The target is a cupin 2 conserved barrel domain protein from the TACK group of archaea: MPALIRDVSSIDFSDVPGTRGAQIKWLISPKDGAPNFAMRLIRIEAGGEIPEHSHPWEHEIFILKGSGRIRVNETVYEVSEGNAILVPPDVPHEYHADTEMLFLCLIPNSGVPPEYR

The starting binder is a nanobody: EVQLVESGGGLVQPGGSLRLSCAASGFTITSYYMAWFRQAPGKEREGVSGIYIVINGGYYADSVKGRFTISSDNAKNTVYLQMNSLRPEDTAVYYCARVEYVRGSGGLYYKYEYWGKGTLVTVSS

Structure prediction before any mutation:
């Protein structure tokens, strides 16, 4: 099977309904033949947010640009470019962007909605 | 025409389970935040759970965490609320809602809610 090389600038962002200024694009997913996890790029406009939610899988996140805050359970963490973040499964979490934030977010395939599988 | 039709309510004993369904028509649920609210007699309507379908994330009120699970079947345009370990205080009319956040001037966001007619859940011995 050949490798997949993709210029991510050719993929459009889509809004994340229910959020304030968050957008997503799927860089690599099960549709591409990835067997274990999917890679997403998340953008949150300055002052935007992804409100509290939870799910039975983890996030592995790397901040590419910007700064903001993530609340995990009751603890608020300041985050910025260059930070690697583990959000454990089953914990409530939310994101608040102080500047425009751009981050990679990896999830196991069990977390991928059917439309992206 | 936008419609939300809830079903699956009924009478159940404490510790029991029910699964509520919300069949949506006139729009695609994946384009919105879909949520469940409830209103008990003499109380204000309160949020129970919501689903961010695109990121497959669920919101849960503290009173239902660990007992209730929200999900969707996007092909059927339907949202579900699985309610386990039911308690008498869960007795209420449960409403499905479509929620939209619209960006206004000055960077403010406005919330718009469209409600179903509700389904009654009664938890009693």
């Amino acid at each position: 099977m050949p490798a997949l090389i993709r210029d991510v600038s050719s993929i459009d962002f889509s809004d994340v309904p229910g959020t304030r200024g968050a957008q997503i694009k799927w860089l690599i997913s099960p549709k591409d033949g990835a067997p274990n996890f999917a890679m997403r790029l998340i953008r949150i406009e300055a002052g935007g947010e992804i409100p509290e939610h939870s799910h039975p899988w983890e996030h592995e996140i790397f901040i590419l640009k910007g700064s903001g805050r993530i609340r995990v359970n009751e603890t608020v963490y300041e985050v910025s470019e260059g930070n690697a973040i583990l959000v454990p499964p089953d914990v409530p979490h939310e994101y608040h962007a102080d500047t425009e934030m751009l981050f990679l977010c990896l999830i196991p395939n069990s977390g991928v909605p059917p439309e992206y599988r | 025409e936008v419609q939300l039709v809830e079903s699956g309510g009924g009478l159940v004993q404490p510790g029991g389970s029910l699964r509520l369904s919300c069949a949506a028509s006139g729009f695609t649920i994946t384009s919105y935040y879909m949520a469940w609210f409830r209103q008990a007699p003499g109380k204000e309507r309160e949020g129970v759970s919501g689903i961010y379908i695109v990121i497959n994330g669920g919101y849960y009120a503290d009173s239902v965490k660990g007992r209730f699970t929200i999900s969707s079947d996007n092909a059927k345009n339907t949202v579900y609320l699985q309610m386990n370990s039911l308690r008498p205080e869960d007795t209420a009319v449960y409403y499905c809602a479509r929620v939209e956040y619209v960006r206004g001037s000055g960077g403010l966001y406005y919330k718009y809610e469209y409600w179903g007619k509700g389904t009654l859940v009664t938890v009693s011995s």

The site consists mainly of two target loops, V16 to R20 and P51 to W57, beside strands bearing I24, I42, E49 and I50. The binder meets it chiefly through CDR2 and CDR3. Numbering is sequential along each chain and follows no antibody scheme. All structures and binding outcomes here are computed, not measured. Each step alters the incumbent, the best design so far.

Suppose S31D, Y52I and E113D enter the binder: what happens to binding? Y52 lies against target G18, T19, P51 and H53, S31 grazes target P17, and E113 has no steady partner.

Probably little changes, and the starting design stays. I52 keeps only target T19 and P51, and binder I55 loses target V16, so the ring at 52 seems dispensable.

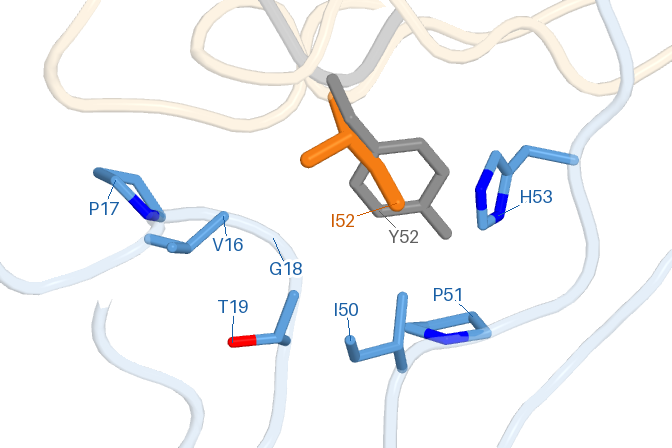
Y52I, with the old side chain gray, the new one orange and target residues, including G18, T19, P51 and H53, blue. Here and below, any dashes link polar atoms that lie close in one sampled model; the text goes by what most predictions agree on, which may be fewer bonds.

Does binding rise after Y52I, I55F and N56Q? Alongside Y52 in CDR2, I55 touches target V16 and H53, while N56 meets target W57 and P113 and hydrogen-bonds to the G111 backbone.

Yes, predicted binding rises, making this the incumbent. F55 reaches target V16, I42 and I50, binder V54 moves from target P17 to V16 and I24, and Q56 keeps target W57. The phenyl ring plausibly fills this hydrophobic patch better, though no substitution is tested alone.

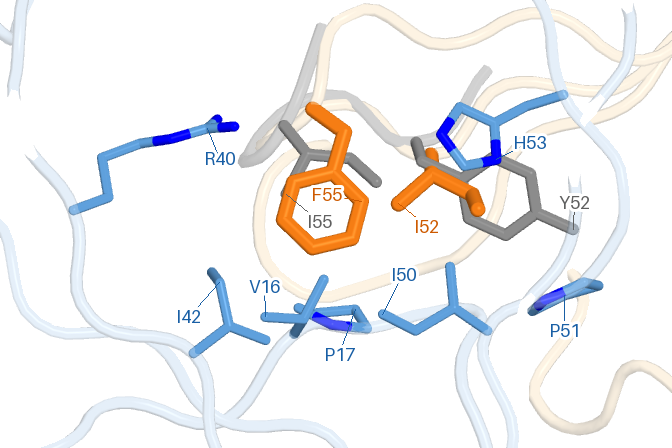
I55F and Y52I near target V16, I42, I50, P51 and H53.

What is your call on V99G and L108F: keep, cut or indifferent? Neither original CDR3 residue has a lasting target contact.

Keep; modelled binding improves, and both carry forward. F108 rests against target R20 and E49, and binder Y101 and G58 gain hydrogen bonds to target E49 and S54, respectively. Binder I52 loses target P51, and K65 its salt bridge to target E52. Aromatic rings pair well with arginine, which may explain the gain, although G99 could also help by reshaping the loop.

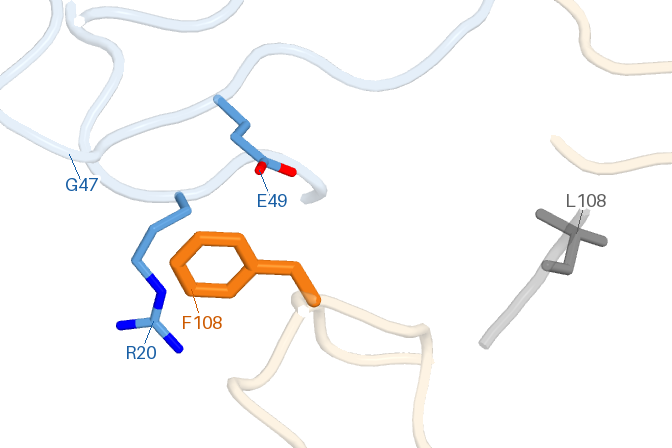
L108F beside target R20, G47 and E49, with the old binder overlaid on the new pose.

Do I52F and Y59R strengthen the binder's hold? I52 currently touches target T19, and Y59 lies against target E52.

No, predicted binding gets much weaker. F52 recovers the original tyrosine's contacts, and R59 hydrogen-bonds to the target E52 backbone. However, binder G58 loses one bond to target S54, and binder Y110 leaves target P51. The new contacts may come at the expense of more useful ones.

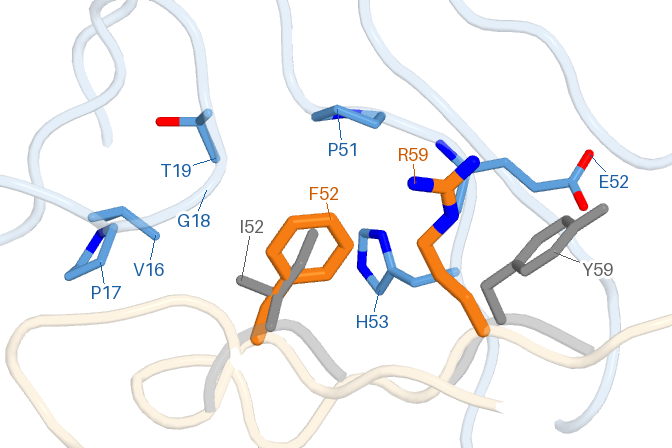
I52F and Y59R near target T19, P51, E52 and H53.

Suppose T30R, F55Y and G57L are introduced: what follows? F55 occupies the hydrophobic patch, T30 brushes target P17, and G57 skims target H53, S54 and H55.

Binding would likely weaken sharply. No reliable bound arrangement emerges, so contacts cannot explain why, but leucine may not fit where glycine passes the target loop.

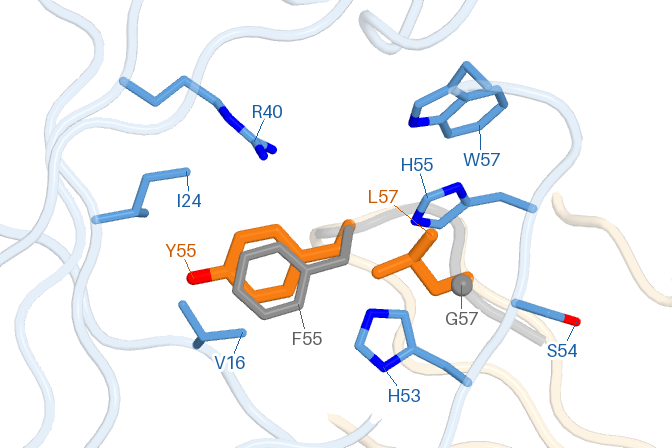
F55Y and G57L overlaid on the incumbent's pose, near target V16, I24 and H53 to H55.

Does binding rise with T30M, F55Y and Y101S? T30 and F55 sit as before, while Y101 covers target G18, T19, R20 and P51 and hydrogen-bonds to E49.

No, it is predicted to fall. M30 gains target E115 and Y116, and Y55 retains the hydrophobic contacts, but S101 offers only a hydrogen bond to the target T19 backbone. Losing the broad ring at 101 is a likely cost.

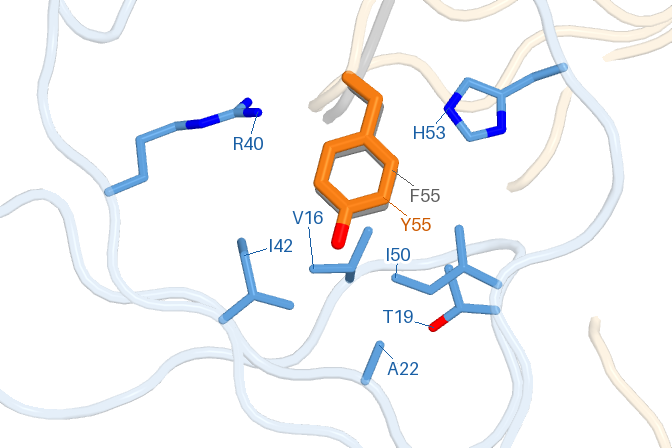
F55Y among target V16, R40, I42 and I50.

Would you keep or cut S31L, Y32E and F108I, or be indifferent? S31 and Y32 only graze target P17, whereas F108 leans on target R20 and E49.

Cut; computed binding worsens greatly. L31 and E32 remain peripheral, I108 finds no stable partner, and binder I52 loses target T19. Isoleucine may lack the ring's reach, though the CDR1 substitutions could contribute.

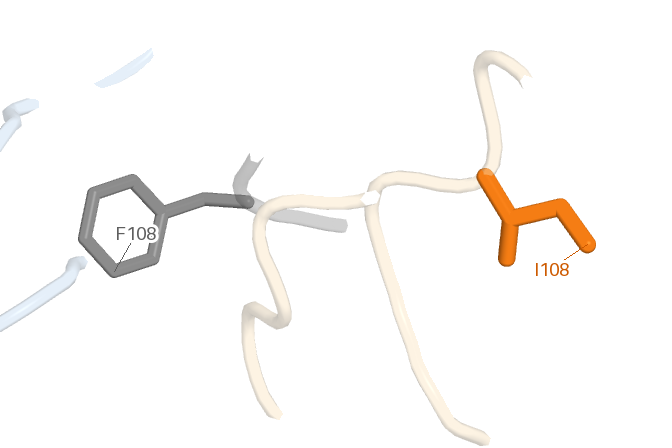
F108I, with the old binder overlaid on the new pose and no target residue close enough to draw.

Do V54I, G57D and Y59S tighten the hold? V54 touches target V16 and I24, G57 borders target H53 to H55, and Y59 meets target E52.

No, modelled binding is far weaker, with no dependable pose. Crowding at 54 or 57 and loss of the ring at 59 are all possible causes.

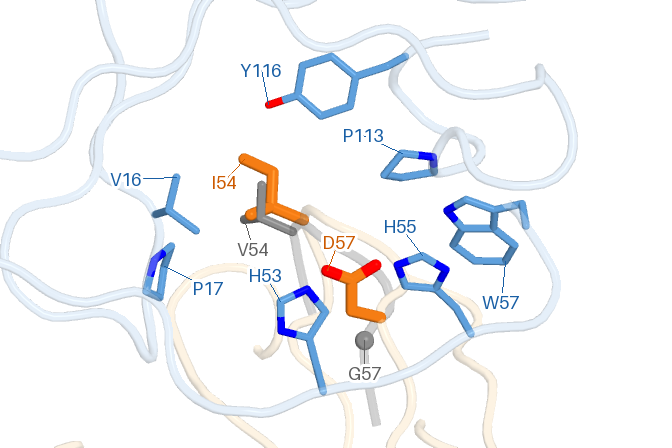
V54I and G57D near target V16, P17, H53, H55 and W57.

What happens if the binder takes Q56M, G57I and F108Q? Q56 contacts target W57 and P113, G57 skims the neighbouring target loop, and F108 covers target R20 and E49.

Binding probably weakens a great deal. M56 keeps the same partners, I57 presses on target H53, and Q108 hydrogen-bonds with target R20 and E45. Yet the pose shifts and binder G58 loses both bonds to target S54, suggesting that bulk at 57 pries the backbones apart.

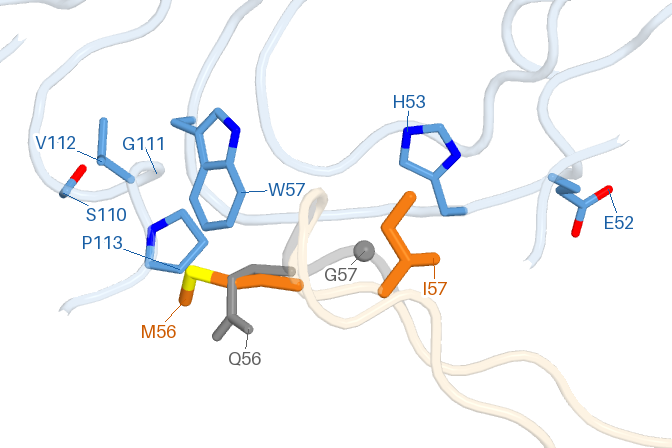
Q56M and G57I near target H53, W57 and P113.

Is binding higher after I52K, Y59R and Y110W? I52 and Y59 touch target T19 and E52, respectively. Y110 nestles against target G18 and P51 and hydrogen-bonds to the G18 backbone.

No, it falls steeply in the prediction, leaving the binder's placement uncertain. Tryptophan lacks tyrosine's hydroxyl, and lysine puts charge where a nonpolar side chain sat, but neither can be singled out.

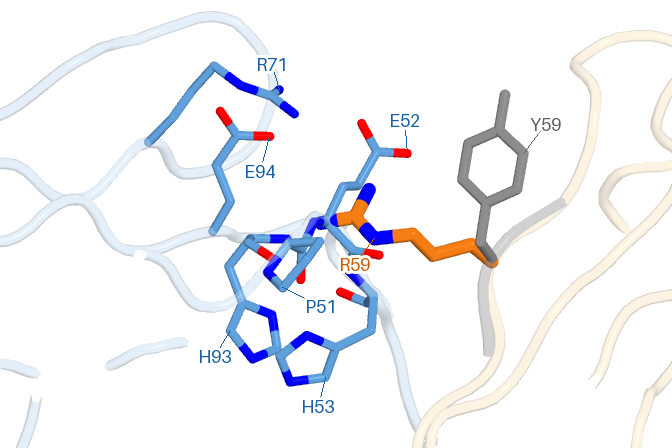
Y59R overlaid on the incumbent's pose, near target P51, E52 and H53.

How would you call Y33N, G57V and Y59F: keep, cut or indifferent? Y33 rests on target G18, G57 lies beside target H53 to H55, and Y59 contacts target E52.

Cut; expected binding is much worse, and no trustworthy pose appears. This again fits a lack of room at 57, although removing the Y33 ring may matter too.

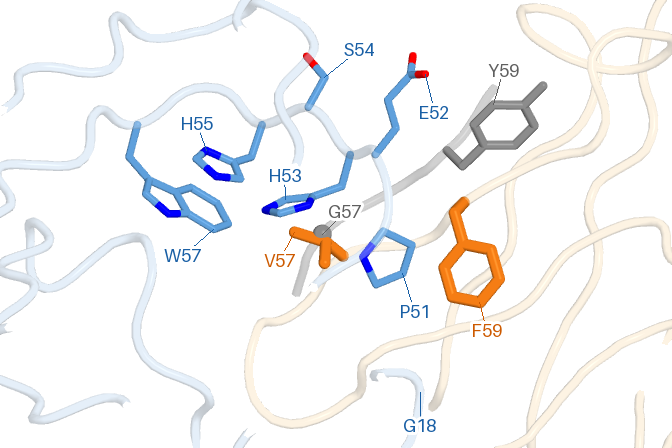
G57V and Y59F along target P51 to H55.

Do S31F, G58S and Y101T strengthen binding? S31 brushes target P17, the G58 backbone bonds twice to target S54, and Y101 spans both target loops.

No, predicted binding drops heavily. F31 still hardly reaches the target, and S58 keeps just one of the two bonds. T101 holds target T19 and R20 but not G18, E49 or P51, and binder Y110 also loses target P51. Two anchors seem to loosen together.

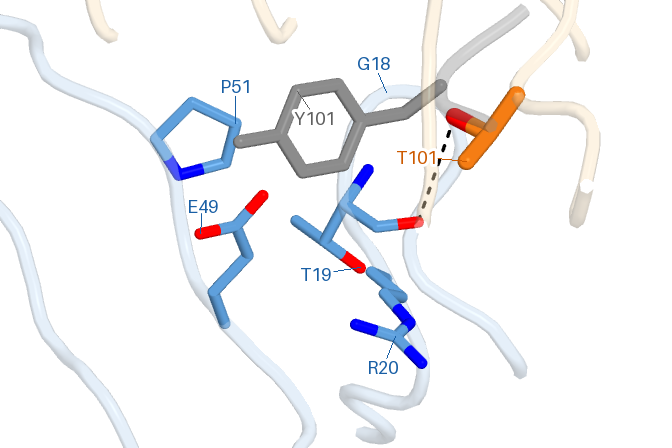
Y101T beside target G18, T19, R20, E49 and P51.

Suppose T30S, S31D and G106R go in: how does binding respond? T30 and S31 lightly touch target P17, and G106 has no persistent contact.

It likely improves, and this becomes the incumbent. S30 and D31 still only graze target P17, and R106 finds no steady partner, so the contacts do not explain the gain.

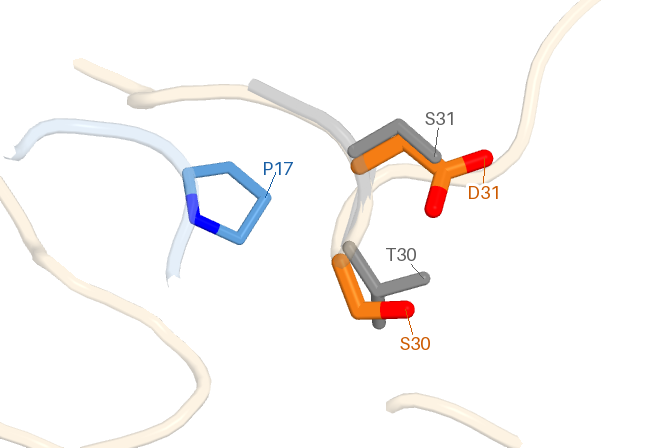
T30S and S31D beside target P17.

Does binding rise after D31L, I52R and Y101I? D31 sits at the edge by target P17, I52 touches target T19, and Y101 links target G18, T19 and R20 with E49 and P51.

No, computed binding falls sharply, without a credible pose. A long charged residue at 52 may fit poorly, and isoleucine at 101 supplies neither ring nor hydroxyl.

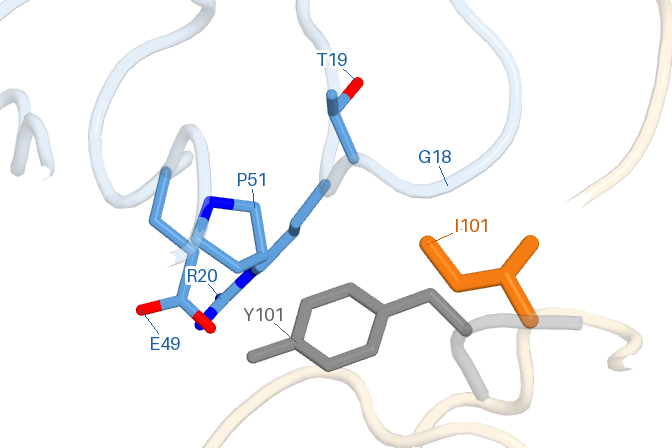
Y101I overlaid on the incumbent's pose, near target T19, R20, E49 and P51.

Keep, cut or indifferent for Y33V, I52F and G58N? Y33 meets target G18, I52 meets target T19, and G58 pairs with target S54.

Cut; predicted binding is far worse, and the complex is too uncertain to read. Larger side chains at 52 and 58 might disturb the backbone pairing, while valine might fall short of target G18.

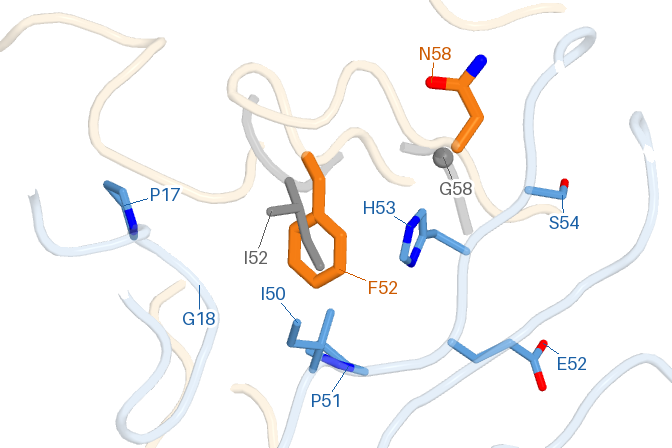
I52F and G58N near target G18, P51, H53 and S54.

Do S30N, F55R and Y110W give a firmer hold? S30 grazes target P17, F55 sits against target V16, I42 and I50, and Y110 engages target G18 and P51.

No, binding is expected to be much weaker, and no pose is convincing. Charge in the hydrophobic patch is a plausible cause, as is losing the Y110 hydrogen bond.

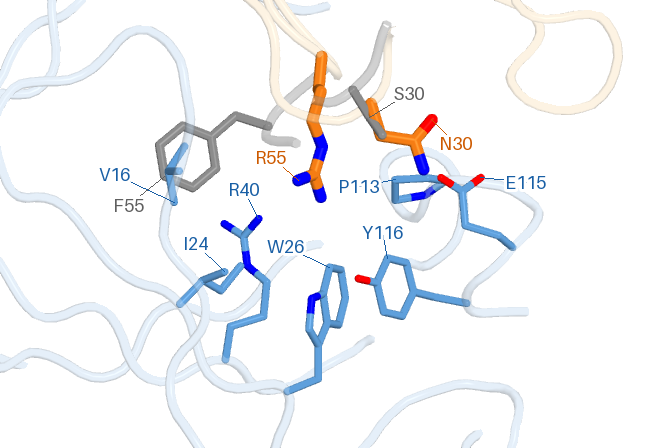
F55R and S30N overlaid on the incumbent's pose, near target V16, I24, R40 and E115.

The best design carries T30S, S31D, Y52I, I55F, N56Q, V99G, G106R and L108F, and is predicted to bind far better than the start: EVQLVESGGGLVQPGGSLRLSCAASGFTISDYYMAWFRQAPGKEREGVSGIIIVFQGGYYADSVKGRFTISSDNAKNTVYLQMNSLRPEDTAVYYCARGEYVRGSRGFYYKYEYWGKGTLVTVSS

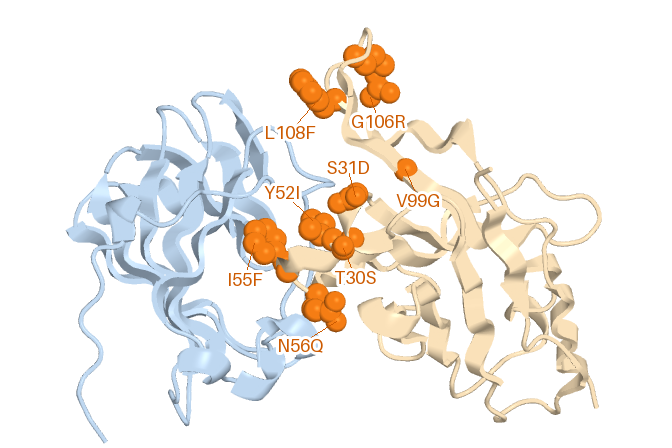
The final complex, with the target pale blue, the binder pale orange and side chains that differ from the start as orange spheres.

Because substitutions come in groups, this target's preferences are inferences. In the binder's CDR2, the predictions favor nonpolar V54 and F55 against target V16, I24, I42 and I50, with I52 on target T19, Q56 on target W57 and Y59 on target E52. They also favor glycines at 57 and 58, which appear to let the backbone pair with target S54.

Elsewhere they favor aromatic residues: Y101 bridging both target loops and bonding to target E49, Y33 and Y110 around target G18, and F108 against target R20. They disfavor designs that add side chains at 57 or 58, put positive charge at 52, 55 or 59, or replace these aromatics, even when new contacts form in exchange.